Interface mutations in an antibody Fv against a Terrabacteria histidine kinase

The surface this antibody covers is polar and heavily charged, with arginines and acidic residues spread over loops and helices and tyrosines set among them. It belongs to a histidine kinase from the Terrabacteria group, and the sequence shown may be just one domain of that protein. All structures and outcomes here are computed, and none has been measured.

Target sequence: MKVRVETIADLNETEIVVRCPERDEEVERVVSALGFFEKAVMARKDGRTFRIPPADIYYFEAVDDKTYVCLRKDVCETTMRLYEIESLFRGSTFLRVNRNTIVDAAKIRSFKSALNGRMEARLENGEAIEISRAYVSALKLMLGGRGK

Starting Fv: VH: DVQLQESGPSLVKPSQTLSLTCSVTGDSITHDEWSWIRKFPGNRLEYMGFVNSSGVTDYNPSLKSRISITRDTSKNQYYLDLNSVTTEDTATYYCANLERGYWGQGTLVTVSA VL: DIVLTQSPATLSVTPGNSVSLSCRASQSVKRNLHWYQQKSHESPRLLIKYASTLVSGIPSRFSGSGSGTDFTLSINSVETEDFGMYFCQQDKSELITFGGGTKLEIK

Co-folded model of the target and the binder:
Amino acid sequence: MKVRVETIADLNETEIVVRCPERDEEVERVVSALGFFEKAVMARKDGRTFRIPPADIYYFEAVDDKTYVCLRKDVCETTMRLYEIESLFRGSTFLRVNRNTIVDAAKIRSFKSALNGRMEARLENGEAIEISRAYVSALKLMLGGRGK
Amino acid sequence: DVQLQESGPSLVKPSQTLSLTCSVTGDSITHDEWSWIRKFPGNRLEYMGFVNSSGVTDYNPSLKSRISITRDTSKNQYYLDLNSVTTEDTATYYCANLERGYWGQGTLVTVSA
Amino acid sequence: DIVLTQSPATLSVTPGNSVSLSCRASQSVKRNLHWYQQKSHESPRLLIKYASTLVSGIPSRFSGSGSGTDFTLSINSVETEDFGMYFCQQDKSELITFGGGTKLEIK
Repeated sequence: MKVRVETIADLNETEIVVRCPERDEEVERVVSALGFFEKAVMARKDGRTFRIPPADIYYFEAVDDKTYVCLRKDVCETTMRLYEIESLFRGSTFLRVNRNTIVDAAKIRSFKSALNGRMEARLENGEAIEISRAYVSALKLMLGGRGK
Repeated sequence: DVQLQESGPSLVKPSQTLSLTCSVTGDSITHDEWSWIRKFPGNRLEYMGFVNSSGVTDYNPSLKSRISITRDTSKNQYYLDLNSVTTEDTATYYCANLERGYWGQGTLVTVSA
Repeated sequence: DIVLTQSPATLSVTPGNSVSLSCRASQSVKRNLHWYQQKSHESPRLLIKYASTLVSGIPSRFSGSGSGTDFTLSINSVETEDFGMYFCQQDKSELITFGGGTKLEIK
């Protein structure tokens, strides 16, 4: 699959064009992934409401009956529950990793082992997320299973 | 209004498998986390395990070799199987959504020869 | 495993008086501590979630406080319908655990 980026100074909005001889399974996977990038999460901070693109989201966390959208350096609150977030992002790189956390696996820099089959994931922004043993295998598979 | 109801046998013989069904109405079992809890004589509560919105399961380590929790999303039901039961498994079994505070009525299961 | 120790095991009170029930965790559960009431022949009823958040429909005479390892459920002016068992529950760890319970009974 070839990828080409053209800079057009007077373009009103960014376009993505998929050119293919036939709309096969590989093309459908690419289109589905692009659809997830077009989705947005509405979140609040300091009395303001923001539309947050999925690419900016590092993880979601439920704390004290509230759900937070955690960005590179900032935190906002959403009214969505974790199960709604899972449904919205089905088939994406967002994965539940413990009872209270959904992380974008694309933002994970590294892992280390923890006790009782758990793992710690270090995110690209330096934050650490605990991965419960029930989710370790699924996360490893999503990341391509290096050394399976 | 979400309702949960346990069903299954009230008497199981030792070494057999205890099998229970939780029927959920008012919400989809593809939302949240759905659990099994049991209450022993003497009022001790034990968390047994869950199945979540994505079908991921996890179990109390003390039961891990004997327990299975499954679901059927088309029937909006989830299930408990506990293998190789003994009289120590006599308890009232509840299905529950702990986060939202929804519990079934409970079903007493007696394990006796 | 996180052990939750409730005290006292039994608490006798005259209706109209106020009481406090204790739950102590063997290690910090932060605010991931919830309180249930269970009356005879009934299912557990969630009263307080996340240490202090009163569940919708629960009377305001119930309140919760604490964080970390020490938690308290308070009932202001106990009514006759409040007698029964009270349990704490934590979900900070992967394994959910419950306390042994406190029986609230008429004095």

Residues are numbered sequentially along each chain, not by an antibody scheme. At the start, the heavy chain faces target R81, Y83, E86, R99 and the stretch from R133 to Y135. The light chain meets target D64 and D65 with its first and second CDR loops, and target R99, R118, S132 and R133 with its third. Each variant is made from, and compared with, the template: the best design so far.

1. The variant combines heavy-chain D58->P with light-chain R31->D and S93->D. In the template, D58 in CDR-H2 forms a salt bridge with target R133 and rests against target A134, R31 in CDR-L1 pairs with target D64, and the backbone of S93 in CDR-L3 hydrogen-bonds to target R99. The predicted effect is strongly negative, and the template stays. No reliable binding pose emerges, so new contacts cannot be read. Plausibly, proline gives up the charge that suits target R133, while an aspartate at light-chain 31 repels its former partner, but the loss cannot be assigned to any one mutation.

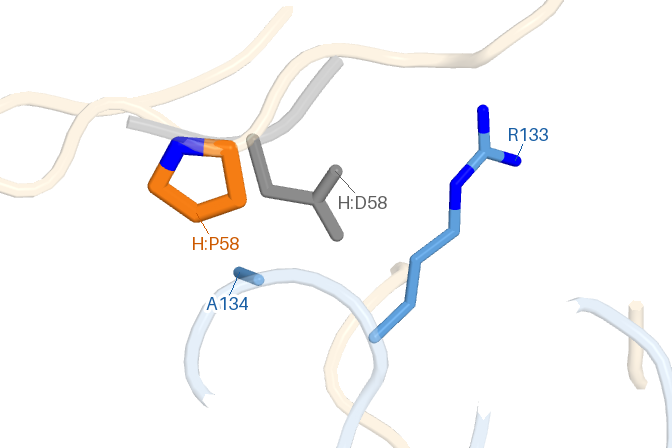
Heavy-chain D58->P beside target R133 and A134, with the old side chain gray, the new one orange and target residues blue, as in all the close-ups. Only one of the repeated predictions is pictured each time, with dashes for its possible hydrogen bonds; some don't hold up in repeat predictions, and the text doesn't count them.

2. Heavy-chain F50->L and E99->I come together with light-chain E94->L. F50 in CDR-H2 only grazes target R99 and Y135. E99 in CDR-H3 pairs with target R81 but also lies near the like charge of target D65. Light-chain E94 in CDR-L3 lies against target R118 and S132, hydrogen-bonds to target R99, S132 and R133, and forms a salt bridge with the last. This set is predicted to diminish binding sharply and is dropped. The model finds no dependable pose. Swapping glutamates for hydrocarbon side chains probably leaves target arginines without partners, though the individual costs are unknown.

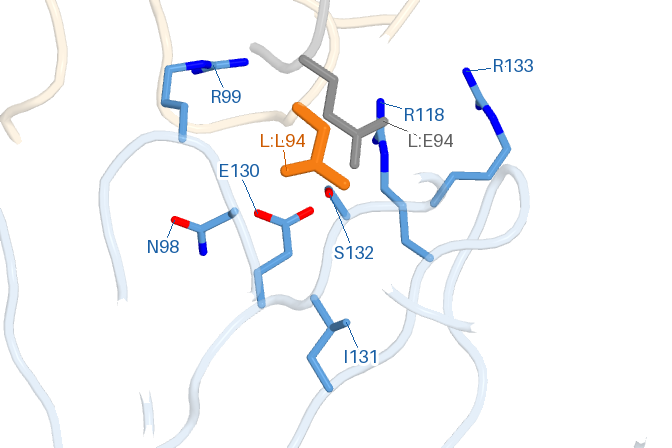
Light-chain E94->L among target residues including R99, R118, S132 and R133.

3. Here the mutations are heavy-chain D32->E and D58->L, and light-chain N32->M. Heavy-chain D32 in CDR-H1 sits against target Y83, D58 holds target R133 and A134, and light-chain N32 in CDR-L1 brushes target N100. The predicted effect is negative and large, so none is kept. The pose is again uncertain. Like the first variant, this one removes the acid at heavy-chain 58, which suggests that its salt bridge matters, although other mutations accompany it both times.

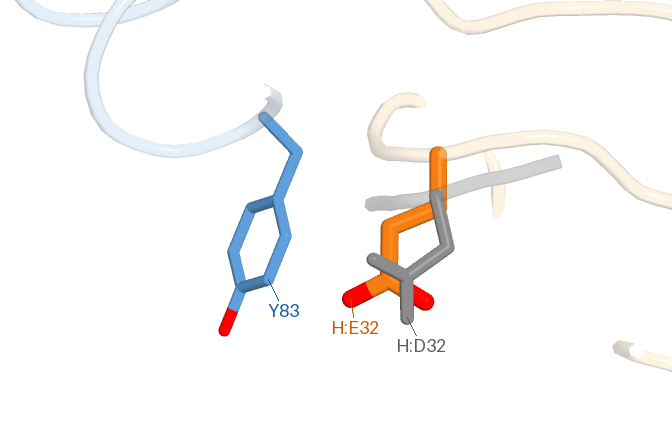
Heavy-chain D32->E near target Y83, with the variant laid onto the earlier design's pose.

4. Light-chain E94->Y is made alone, replacing the glutamate that engages target R99, R118, S132 and R133. It is predicted to diminish binding, and the template is unchanged. Without a trustworthy pose the tyrosine's contacts are unknown, but the loss belongs to this position. A bulky neutral ring is probably a poor substitute for a carboxylate among arginines.

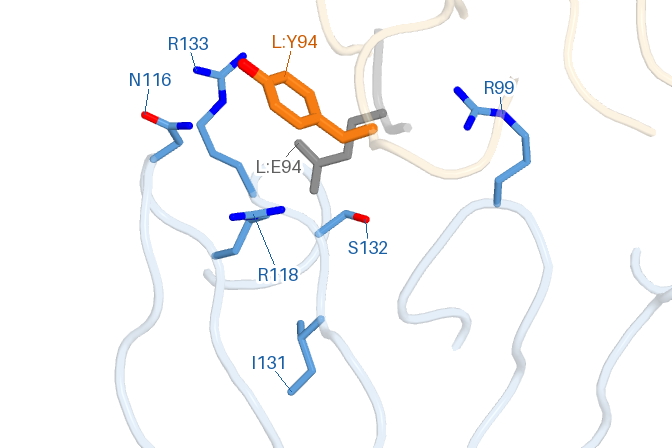
Light-chain E94->Y with nearby target residues including R99, R118, S132 and R133.

5. This variant pairs heavy-chain S53->V with light-chain R31->K. S53 in CDR-H2 hydrogen-bonds to target E86, on a helix, and R31 forms the salt bridge with target D64. The predicted effect is negative, and both are discarded. The complex cannot be modelled with confidence. Valine has no hydroxyl to offer target E86, while lysine keeps the charge of arginine but has less reach. Either could contribute.

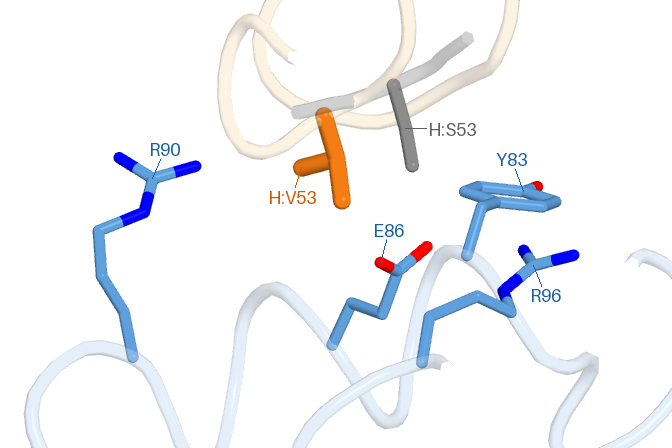
Heavy-chain S53->V beside target Y83, E86, R90 and R96.

6. Heavy-chain S53->P changes only the serine that bonds to target E86. The mutation is predicted to diminish binding and is not carried forward. No clear pose results. Proline lacks both a hydroxyl and a backbone NH, and it constrains the loop. Read alongside the valine variant, this suggests that the position needs a small hydrogen-bond donor.

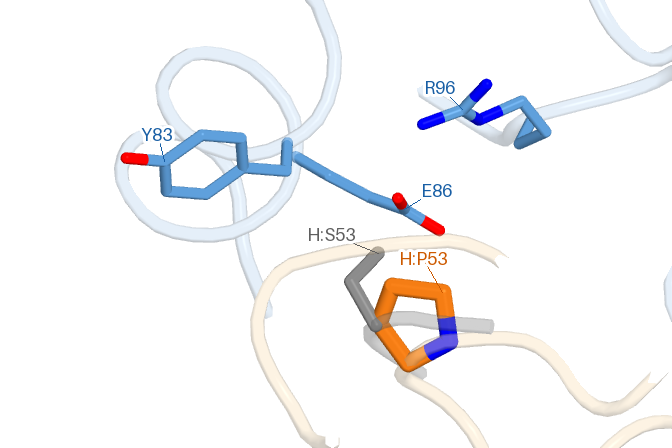
Heavy-chain S53->P beside target Y83, E86 and R96.

7. Light-chain D91->E lengthens a CDR-L3 acid that makes only glancing contact with target R99. For this variant the predicted effect is negative, and the aspartate stays. The pose is unreliable, and so faint an original contact does not explain the result. The charge is unchanged, so the extra length may fit poorly.

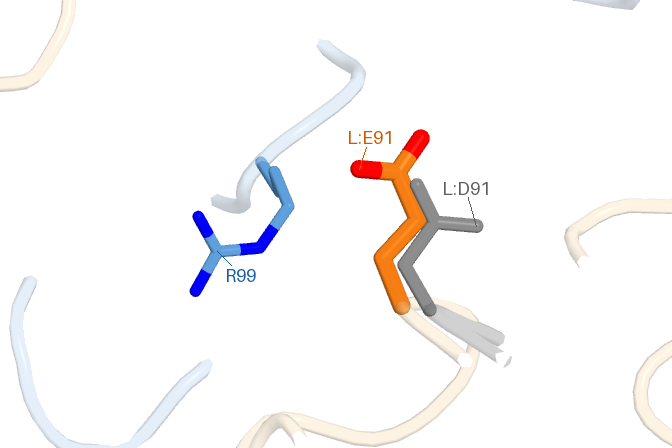
Light-chain D91->E next to target R99.

8. Heavy-chain V56->Y is combined with light-chain R31->H. V56 in CDR-H2 nestles against target A134 and Y135, and R31 pairs with target D64. Together they are predicted to diminish binding, leaving the starting design as the template. The model settles on no firm pose. Tyrosine may crowd the helix that valine fits against, and histidine, mostly neutral, is a weaker partner for an aspartate. Their effects cannot be separated.

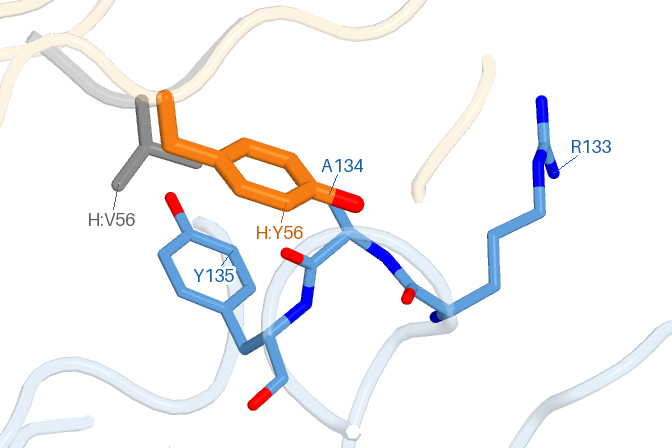
Heavy-chain V56->Y near target R133, A134 and Y135, with the variant laid onto the earlier design's pose.

9. Heavy-chain D32->G and W34->Y both fall in CDR-H1. D32 lies against target Y83, whereas W34 has no consistent contact with the target. The predicted effect is positive, and this variant becomes the template. The pose shifts: G32 just reaches target E86, and Y34 still makes no stable contact. Heavy-chain H31 leaves target Y83 to pack against and hydrogen-bond with target S87. Heavy-chain E33 gains a hydrogen bond to target Y135, while heavy-chain N52 loses its own and heavy-chain S54 loses its bond to target E86. The benefit seems indirect, perhaps a reseating of the loop, and neither mutation can take the credit alone.

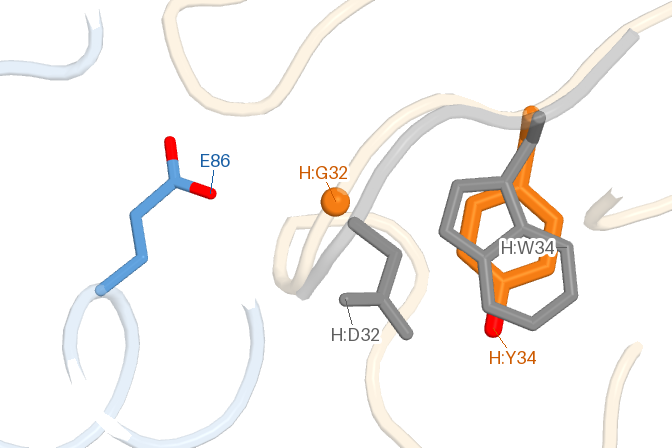
Heavy-chain D32->G and W34->Y with target E86, the old binder laid onto the new pose.

10. The variant carries heavy-chain G32->D, restoring the original residue, along with heavy-chain N52->D and light-chain E94->D. In the template, G32 skims target E86 and N52 in CDR-H2 rests on target Y135. E94 lies against target R118 and hydrogen-bonds to target R99, S132 and R133. The combination is predicted to boost binding greatly and becomes the template, with heavy-chain Y34 retained. The pose moves again. D32 now forms a salt bridge with target R81, and D52 hydrogen-bonds to target Y135. D94 pairs with target R118, bonds to target S132 and packs against target R133. Heavy-chain H31 returns from target S87 to Y83 and bonds to target R81 through its backbone, while heavy-chain E33 trades its bond to target Y135 for packing against target R99. Short acids appear to suit this arginine-rich surface, though no mutation is isolated. The different contacts of the restored D32 show how much a residue's role depends on the pose.

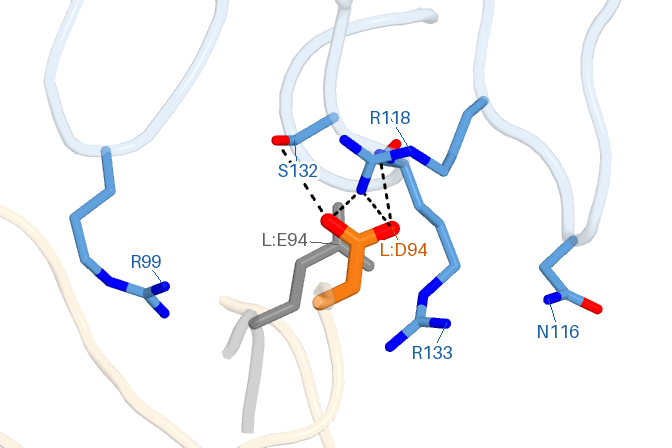
Light-chain E94->D among target R99, N116, R118, S132 and R133.

11. Heavy-chain D27->F replaces a CDR-H1 aspartate that only lightly touches target R81. The predicted effect is strongly negative, and D27 is retained. The phenylalanine finds no lasting contact, and the backbone bond from heavy-chain H31 to target R81 disappears, although light-chain D94 gains a salt bridge with target R133. The aspartate probably helps hold the loop near target R81 through its charge, so a light contact need not mean a free position.

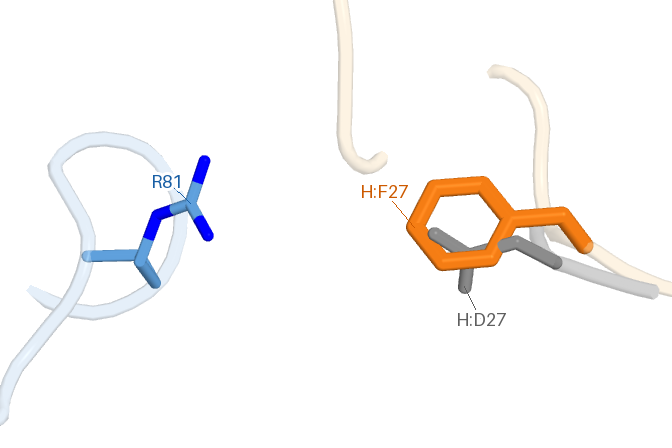
Heavy-chain D27->F near target R81.

12. Heavy-chain T57->L is paired with light-chain T53->N. Both threonines sit at the margin, T57 in CDR-H2 grazing target A134 and T53 in CDR-L2 grazing target D64. The predicted effect is about neutral, and the template is kept. L57 remains marginal, while N53 hydrogen-bonds to target D64. Heavy-chain F50 and P61 gain packing against target R99 and R133 respectively, and light-chain D91 pairs with target R99, but heavy-chain D58 slips off target A134. The added contacts bring no clear predicted benefit, perhaps because exposed polar groups bond about as well to water.

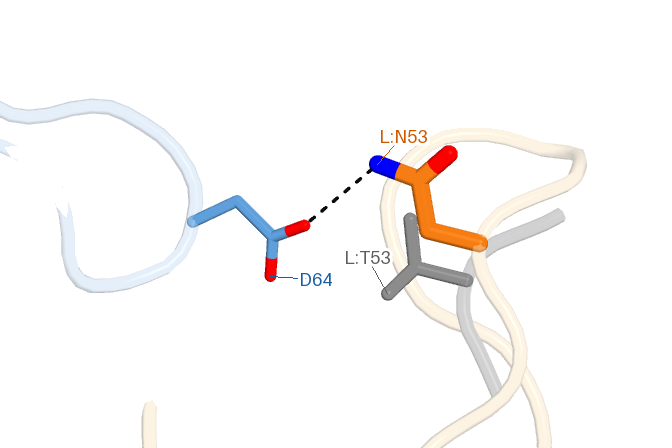
Light-chain T53->N beside target D64.

13. Heavy-chain T57->L appears again, now with light-chain K30->E. T57 has its faint contact with target A134, and K30 in CDR-L1 has no regular target partner. This pair is predicted to diminish binding and is set aside. L57 stays peripheral and E30 makes no stable contact. Heavy-chain P61 again meets target R133, and heavy-chain D52 comes close to the like charge of target E86. Salt bridges are lost between light-chain K92 and target E130, and between light-chain D94 and target R118. Since L57 is tolerated in the previous variant, the charge reversal is the likelier cause, possibly acting at a distance, but it is not tested alone.

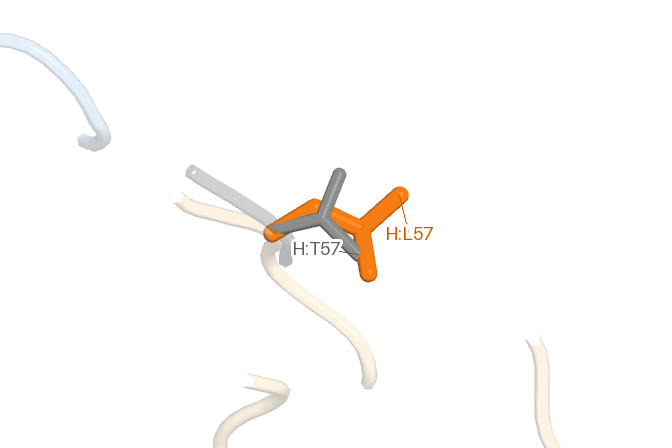
Heavy-chain T57->L, with no target residue close enough to be drawn.

14. Heavy-chain E33->N replaces a CDR-H1 glutamate that lies against target R99 and forms a salt bridge with it. The mutation is predicted to boost binding, and the variant becomes the template. N33 hydrogen-bonds to target R96, on a strand, and to the backbone of target R99. Heavy-chain D52 gains a salt bridge with target R96 and packs against target Y135, and heavy-chain F50 settles against target R99. The shorter, neutral amide can both donate and accept hydrogen bonds, and probably lets its neighbors fit more closely. The salt bridges of light-chain K92 and D94 are lost here too, so their loss alone is unlikely to explain the previous result.

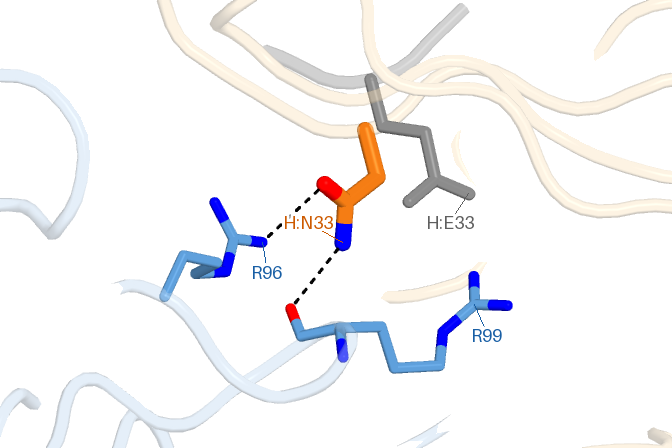
Heavy-chain E33->N beside target R96 and R99.

15. Heavy-chain D52->L replaces the aspartate that pairs with target R96 and both bonds to and packs against target Y135. The predicted effect is negative by a wide margin, and the template stands. Leucine lies against target R96, R99 and Y135 but offers them no polar partner, and heavy-chain S54 loses its hydrogen bond to target E86. With a side chain of similar shape in place, the likely lesson is that packing cannot stand in for polar bonding here.

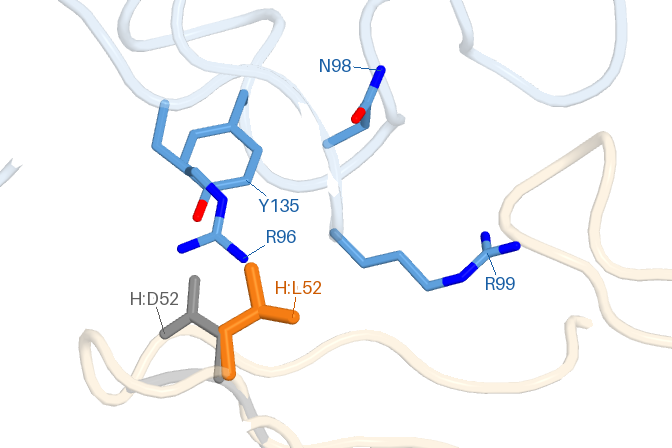
Heavy-chain D52->L among target R96, N98, R99 and Y135.

The best design is variant 14, which differs from the start by heavy-chain E33->N, W34->Y and N52->D and light-chain E94->D. It is predicted to bind far better than the starting Fv, and its interface is modelled with confidence.

Final Fv: VH: DVQLQESGPSLVKPSQTLSLTCSVTGDSITHDNYSWIRKFPGNRLEYMGFVDSSGVTDYNPSLKSRISITRDTSKNQYYLDLNSVTTEDTATYYCANLERGYWGQGTLVTVSA VL: DIVLTQSPATLSVTPGNSVSLSCRASQSVKRNLHWYQQKSHESPRLLIKYASTLVSGIPSRFSGSGSGTDFTLSINSVETEDFGMYFCQQDKSDLITFGGGTKLEIK

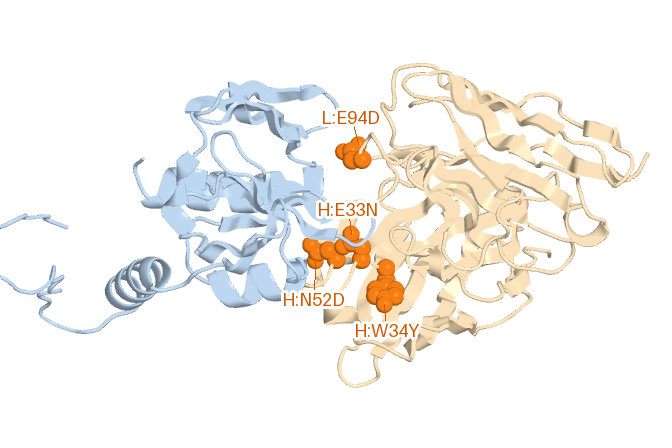
The whole final complex, with the target pale blue, the binder pale orange and the side chains that differ from the start as orange spheres.

On this target, the predictions favor short acidic and polar side chains placed against the arginines, mostly from the heavy chain. In the final model, heavy-chain D27 and D32 pair with target R81, D52 with target R96, D58 with target R133, and E99 with target R99. Single mutations give the firmest support to D27, D52, the neutral amide of heavy-chain N33 facing target R96 and R99, and the hydroxyl of heavy-chain S53 at target E86. Packing comes from heavy-chain H31 on target Y83, F50 on target R99 and V56 on target Y135. The acidic loop at target D64 and D65 is met by positive charge from light-chain K49 and heavy-chain R100, with light-chain Y50 lying alongside. Light-chain 94 fares best in designs with an acid, although its final contact is only packing against target S132, and light-chain 91 is favored as aspartate over glutamate.

The predictions argue against hydrophobic or aromatic replacements for the acids near target arginines, against proline at heavy-chain 53 and, less certainly, against changing heavy-chain D58 or reversing the charges in CDR-L1. Charge is not wanted everywhere, as heavy-chain 33 shows: what the predictions favor is a side chain with the length and hydrogen-bonding pattern to match its partner.